Target, the HTH-type transcriptional regulator Xre from Streptococcus: MSIFSDRLAELRKKRGLTQQQIADELNVNRVTYTNWEKGNREPSFEKLLLLAKYLETTTDDLLGRSVLSIDTVPLPITSFDFSQIENIPLEQYPNLKQAIVLEYMRHGTRSTQLLQEITKKYHLNKQQIKLLKEIIEDTKSAFVNEF

Starting design, a 94-residue minibinder: SMIEELKKLLEYLKKILEKIKEISDIVRDSHREYNEMKRKSGLSSGEVASLLRIIDRLFKPIKWNVFYHMTVARNLIFQAEKALKKEKEREAAQ

The predicted pose of the binder on its target:
């Protein structure tokens, strides 16, 4: 058993998913997936990335990186549930701002659509849209102030 | 000890952040110097103006990259400080 196989099983169970459901999503047979959880086989790099995306985690989390409570992996914007944006703890705001900056670094001009895309995907109400907009504008202001 | 290792890590992270801030200053000063040279040169003819716009666009990706790494460093410092506080409390409770 490996750190990966144990963590994979833990995340699946935590989300209430069956092995068949994940196997179907990744377009692999159940036996292949089961062997990943047993530690008999390892997924390809491509499948590892798909697992991280589907389970809403990182490849570093799956591979057991970090022994301390220090979060050493940049979280993508997709790791946040914006339907609960008003309930995101203040302690997570640095991680959220970091994820927004990552989107701007990677996508340039398309980042101007970030508010619209999140609003549509999570069906945000007017107040949630206002809060998200404020967080994005704070991030942009901090960027301008550095340069 | 864990506390001493966390203190050393925190000191190192702060030094890295200061170096990234120095890089940020260099980028800002370079962009300002470029704008000043562009303004003084009077270069505005069609095809030259198009080339200058390409150069203008080089600074934005660089600035976002530096800013991203500053953000990462600050977040790591924040988390290392939290870990240090937690470890000190744990030892004090024994």
């Amino acid at each position: 058993m490996s750190i990966f196989s144990d963590r994979l099983a833990e995340l699946r169970k935590k989300r209430g998913l069956t092995q068949q459901q994940i196997a179907d999503e990744l377009n692999v047979n159940r036996v292949t997936y089961t062997n990943w959880e047993k530690g008999n086989r390892e997924p390809s790099f491509e499948k590892l990335l798909l697992l991280a995306k589907y389970l809403e985690t990182t490849t570093d989390d799956l591979l057991g990186r970090s022994v301390l409570s220090i979060d050493t992996v940049p979280l993508p914007i997709t790791s946040f549930d914006f339907s609960q944006i008003e309930n995101i703890p203040l302690e997570q705001y640095p991680n959220l701002k970091q994820a927004i900056v990552l989107e701007y670094m990677r996508h340039g001009t398309r980042s101007t659509q970030l508010l619209q895309e999140i609003t549509k995907k999570y069906h945000l109400n007017k107040q949630q849209i206002k809060l998200l907009k404020e967080i994005i504008e704070d991030t942009k202001s901090a960027f301008v102030n550095e340069f | 000890s864990m506390i001493e290792e966390l203190k050393k890590l925190l000191e190192y992270l702060k030094k890295i952040l200061e170096k990234i801030k120095e890089i940020s200053d260099i980028v800002r000063d370079s962009h300002r110097e470029y704008n000043e040279m562009k303004r003084k040169s009077g270069l505005s003819s069609g095809e030259v103006a198009s080339l200058l716009r390409i150069i203008d666009r080089l600074f934005k990706p660089i600035k976002w990259n530096v800013f991203y790494h500053m953000t990462v460093a600050r977040n790591l410092i924040f988390q290392a400080e939290k870990a240090l506080k937690k470890e000190k409390e744990r030892e004090a409770a024994q």

The site centred on a hydrophobic, largely helical surface formed by target V101, L102, Y104, M105, A142, F143 and F147. The binder covered it mainly with its second helix, through W64, F67 and Y68. Polar target residues N95, Q98 and E146 bordered this patch, and the target stretch from L68 to T72 made further contact. All structures and outcomes here are model predictions, and experiments might show different effects on binding.

## Candidate 1: R74N

R74N scored below the starting design, which remained the parent sequence. On the binder's second helix, R74 had formed a salt bridge with target E146. The candidate could not be placed reliably on the target, but asparagine is short and neutral, so loss of that charge pair was the likely cause.

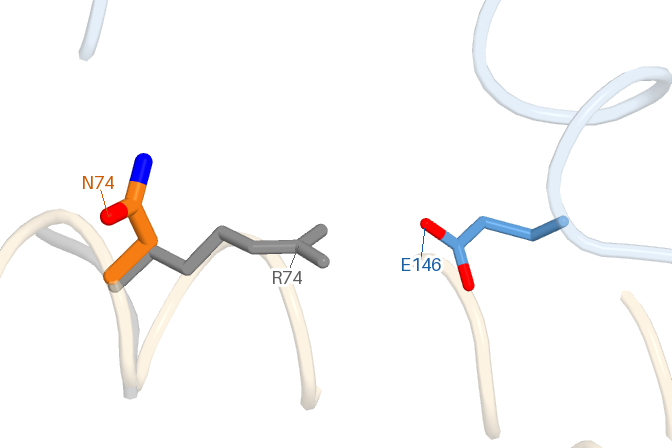
R74N near target E146, overlaid on the parent's pose, with the old side chain gray, the new one orange and the target blue. These views use one predicted model apiece and draw its polar contacts as dashes; a bond that most other predictions lack is treated as absent in the text.

## Candidate 2: R28H

Predicted binding was weaker with R28H, and the replacement was dropped. R28 had reached from the first helix to lie against target F147. No dependable pose emerged for histidine, which may have been too short to offer that ring the same surface.

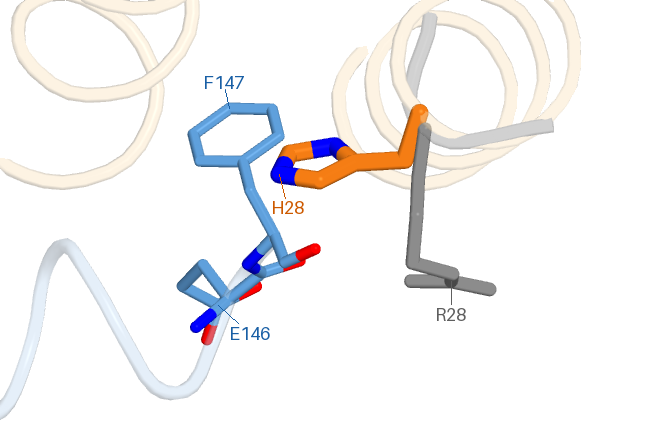
R28H overlaid on the parent's pose, beside target E146 and F147.

## Candidate 3: Y68V

With Y68V, computed binding went down, so the tyrosine stayed. Its ring had extended from the second helix across target V101, L102 and M105. The new contacts were uncertain, but valine is also hydrophobic, which suggested that this patch needed a side chain with reach and breadth as well.

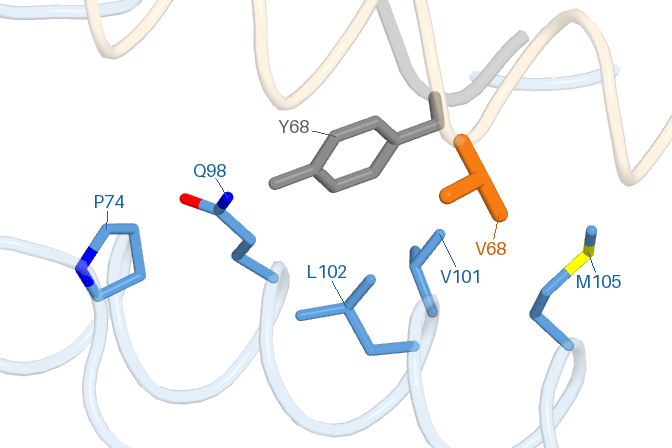
Y68V among target P74, Q98, V101, L102 and M105.

## Candidate 4: A80M

A80M scored about level with the parent sequence and was not kept. Late in the second helix, A80 had only grazed target I70, whereas the longer methionine rested on target L68. Binder N75 also traded its hydrogen bond to target N95 for one to the P94 backbone. These changes at the rim apparently added little overall.

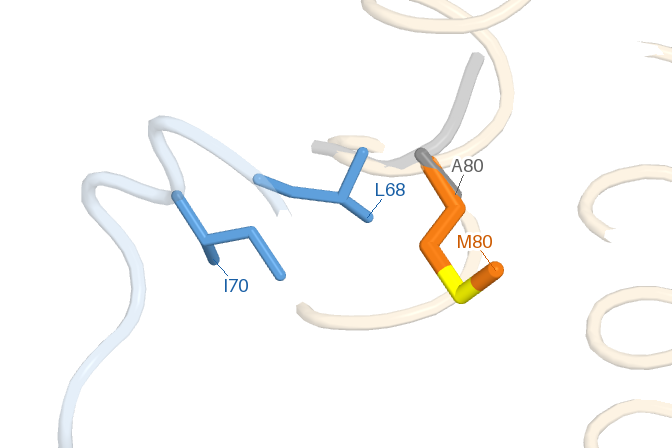
A80M beside target L68 and I70.

## Candidate 5: F67I and N75L

Together, F67I and N75L were expected to hurt binding, and neither was carried forward. On the second helix, F67 had nestled among target V101, A142, F143 and E146, while N75 had hydrogen bonded to target N95 and Q98. Isoleucine lacks the broad ring, and a leucine side chain cannot form hydrogen bonds. Either loss could have mattered, and there was no reliable pose to examine.

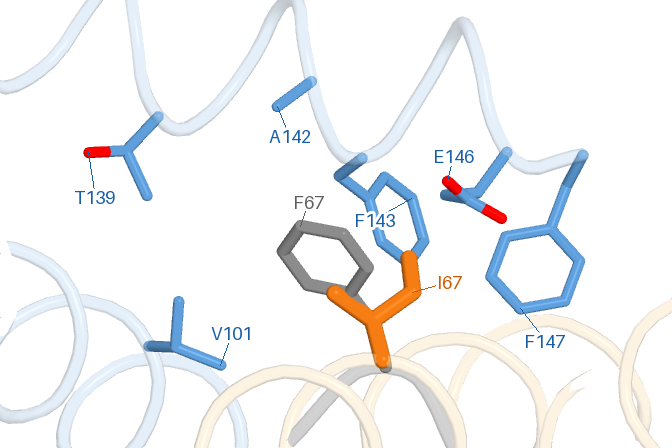
F67I overlaid on the parent's pose, with target V101, A142, F143, E146 and F147.

## Candidate 6: N65M and V72L

The candidate carrying N65M and V72L scored below the parent sequence and was set aside. N65 had lain against target M105, and V72 against target Q98. Both replacements added hydrophobic bulk to the second helix, but the binder's placement became uncertain, leaving the cause and each residue's share unresolved.

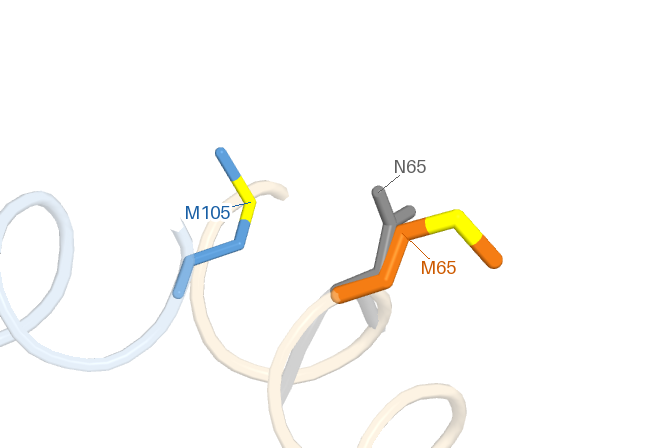
N65M overlaid on the parent's pose, next to target M105.

## Candidate 7: V72R

V72R left predicted binding essentially unchanged, and valine was retained. In place of valine's contact with target Q98, arginine lay against target P74 and hydrogen bonded to the backbone of target T72. The long, flexible side chain seemed to have exchanged one interaction for others of similar worth.

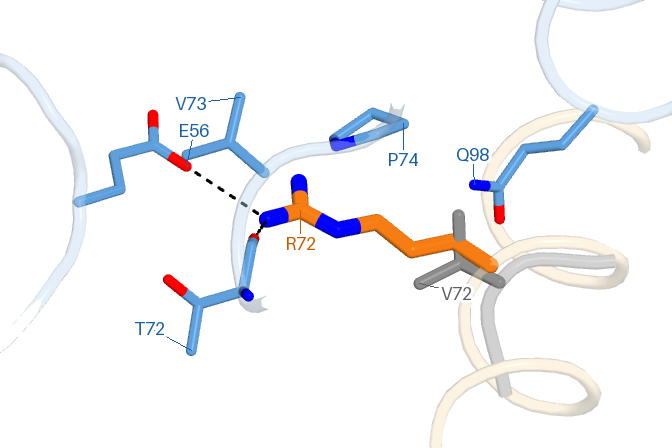
V72R with target E56, T72, V73, P74 and Q98.

## Candidate 8: L9E

Computed binding went up with L9E, and this candidate became the parent sequence. On the first helix, leucine had only brushed target I70, and glutamate was similarly marginal beside target S66 and L68. These contacts did not explain the gain, although a charged residue may have suited a partly exposed edge.

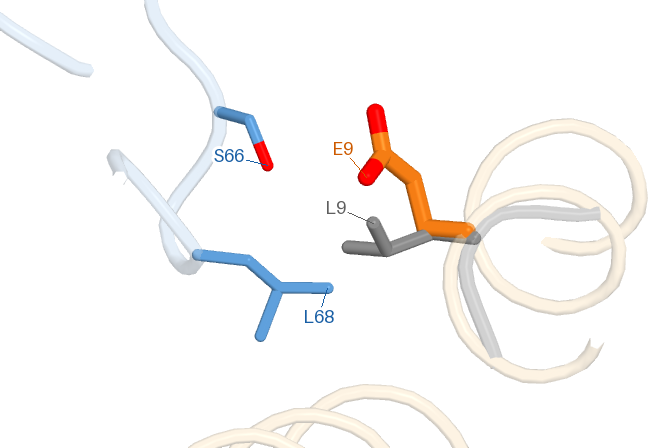
L9E near target S66 and L68, with the old binder overlaid on the new pose.

## Candidate 9: S24R

S24R scored above the parent sequence and was carried forward alongside L9E. Serine, on the first helix, had touched target F147. Arginine kept that contact and added a salt bridge to target E146, already the partner of binder R74. The gain plausibly came from a side chain long enough to lie along the ring and bring a positive charge to the neighbouring acid.

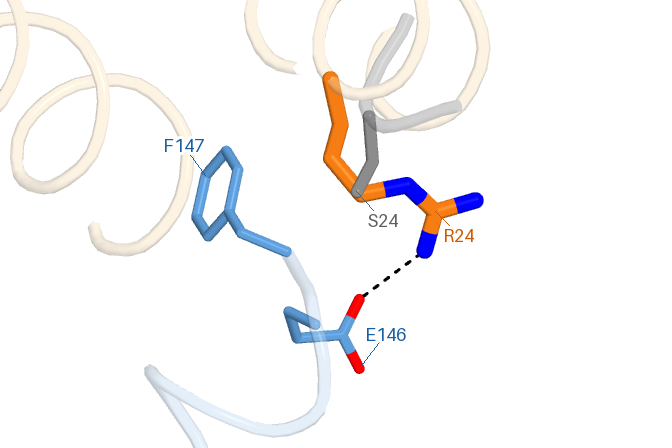
S24R beside target E146 and F147.

## Candidate 10: F67M and V72S

Predicted binding was far weaker with F67M and V72S, and the pair was discarded. No trustworthy pose was obtained. Flexible methionine may have filled the space between target V101 and F143 less well than the flat ring of F67, while serine offered less surface than valine to target Q98. Neither replacement was tested alone.

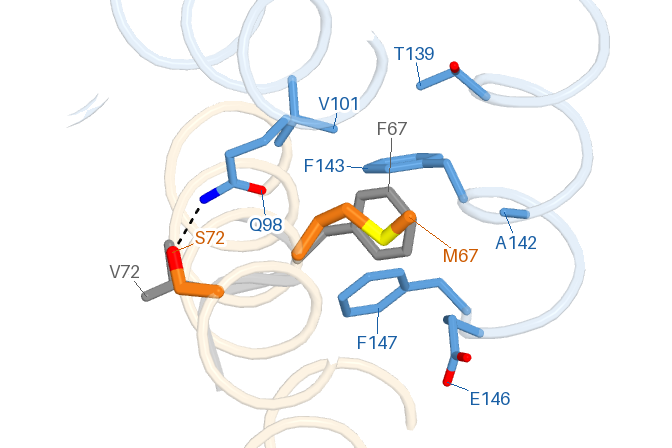
F67M and V72S with target Q98, V101, A142, F143 and E146.

## Candidate 11: L13V

L13V made no appreciable difference to computed binding and was not adopted. L13, on the first helix, had scarcely reached target L68, and valine made no lasting contact. Target L68 also lost touch with binder E9 and met binder M2 instead. Position 13 appeared to contribute little to the interface.

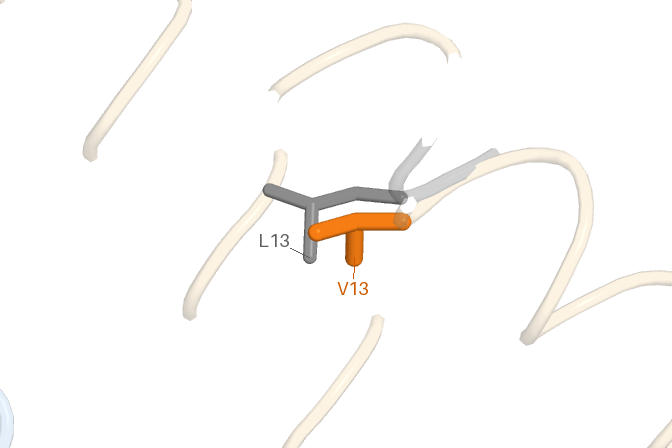
L13V, with the old binder overlaid on the new pose and no target residue near enough to draw.

## Candidate 12: L13V and Y68R

Combining L13V with Y68R sent computed binding sharply down, and the parent sequence stood. Since L13V alone had been neutral, Y68R was the probable cause. Tyrosine had covered target Q98, V101, L102 and M105 in this parent. The candidate's pose was unresolved, but arginine would have brought a charge to a mostly hydrophobic surface suited to a ring.

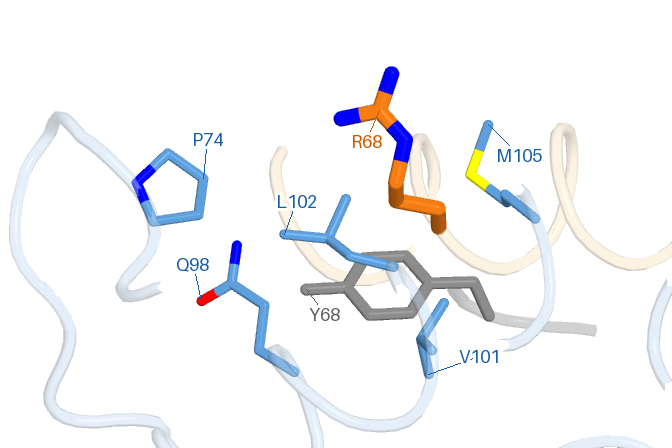
Y68R among target P74, Q98, V101, L102 and M105.

## Candidate 13: W64H and Y68I

W64H with Y68I scored far below the parent sequence and was rejected. Tryptophan had spanned target V101, Y104 and F143; histidine kept only F143 of these and met M105. Isoleucine held target L102 and M105 but lost Q98 and V101. The binder shifted, bringing its F67 onto target M105 and its F78 onto target P94, while its E9 and N65 lost their contacts. The two smaller side chains together probably left the hydrophobic centre underfilled.

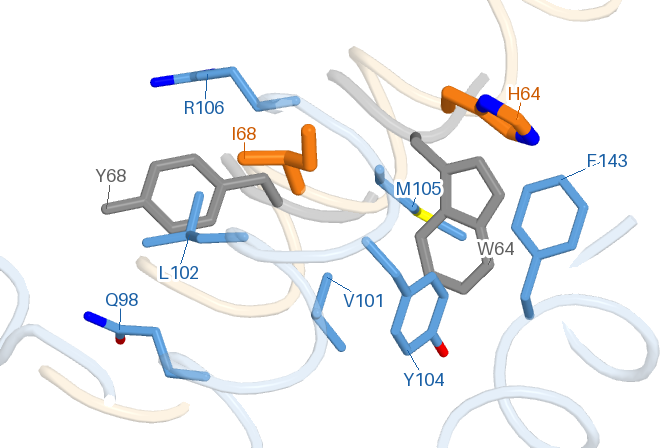
W64H and Y68I with target Q98, V101, L102, Y104, M105 and F143.

## Candidate 14: K63R and M70V

The pairing of K63R and M70V was expected to hurt binding greatly and went no further. On the second helix, K63 had lain across target F143 and F147, and M70 against target E146. Arginine keeps the charge but has a wider tip, and valine is shorter than methionine and less favourable in a helix. With no credible pose or single replacements, the loss could not be assigned to either.

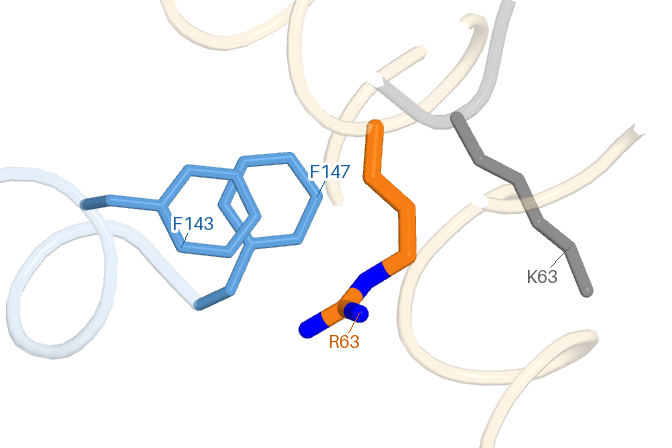
K63R beside target F143 and F147.

## Candidate 15: L13V and Q79V

For L13V with Q79V, predicted binding was weaker, so the parent sequence was kept. Valine at 79, late in the second helix, touched target I70 as glutamine had. V13 made no stable contact and binder E9 left target L68, both as in the neutral L13V candidate. That pointed to Q79V, though the contacts did not show why.

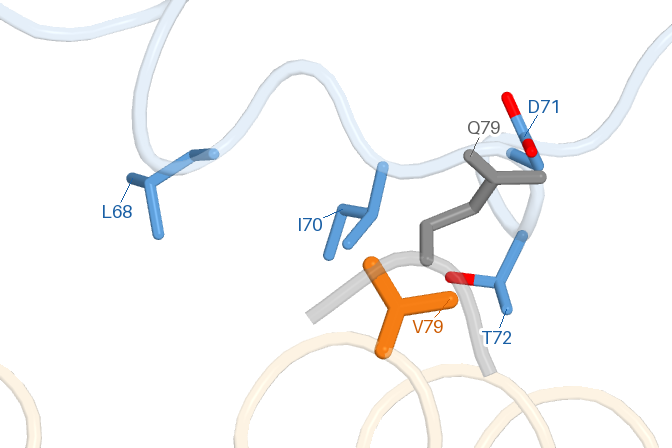
Q79V with target L68, I70, D71 and T72.

## Candidate 16: L76K and Q79Y

Predicted binding was stronger with L76K and Q79Y, and both were kept. L76 had rested on target T72, whereas lysine only skimmed target I70. Tyrosine gave up glutamine's contact with I70 to lie against target P94 and N95 and hydrogen bond to the backbone of target E91. Binder F78 also settled on P94. A closer fit against this target helix may have explained the gain, but the two replacements were not separated.

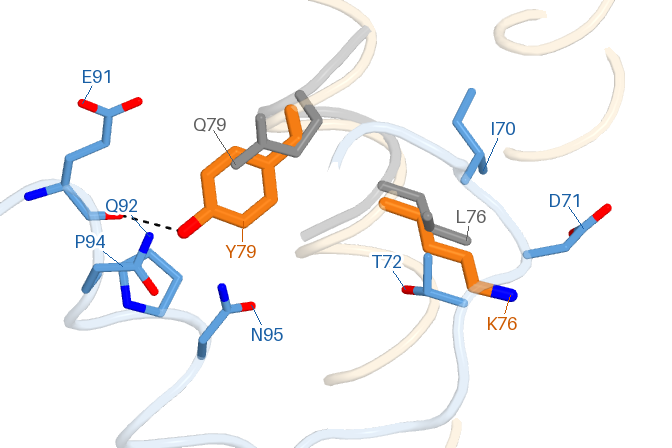
L76K and Q79Y with target I70, T72, E91, P94 and N95.

## The resulting design

The best design carried L9E, S24R, L76K and Q79Y. It scored far above the start, and its interface was modelled with confidence.

Final sequence: SMIEELKKELEYLKKILEKIKEIRDIVRDSHREYNEMKRKSGLSSGEVASLLRIIDRLFKPIKWNVFYHMTVARNKIFYAEKALKKEKEREAAQ

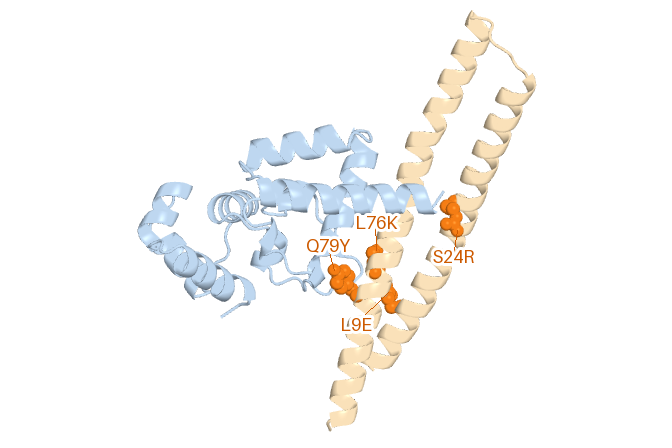
The final complex, with the target pale blue, the binder pale orange and the side chains that differ from the start as orange spheres.

The predictions favoured large aromatic side chains at binder positions 64, 67 and 68, covering the hydrophobic surface around target V101, M105 and F143. The evidence was most direct for Y68, as the other two were changed only in pairs. Around target E146 and F147, they favoured long, positive residues: R24 and R74 for salt bridges, and R28 against the ring. Binder K63 and M70 lined the same region and were best left together.

Toward target E91 through Q98, the preferred arrangement combined hydrogen bonding by N75 with tyrosine at 79, accompanied by lysine at 76. At the periphery, glutamate was favoured over leucine at 9, while L13V, V72R and A80M were each tolerated without benefit. The predictions argued against shrinking the central aromatics, placing a positive charge at 68, shortening the arginines beside target E146 and F147, or putting valine at 79.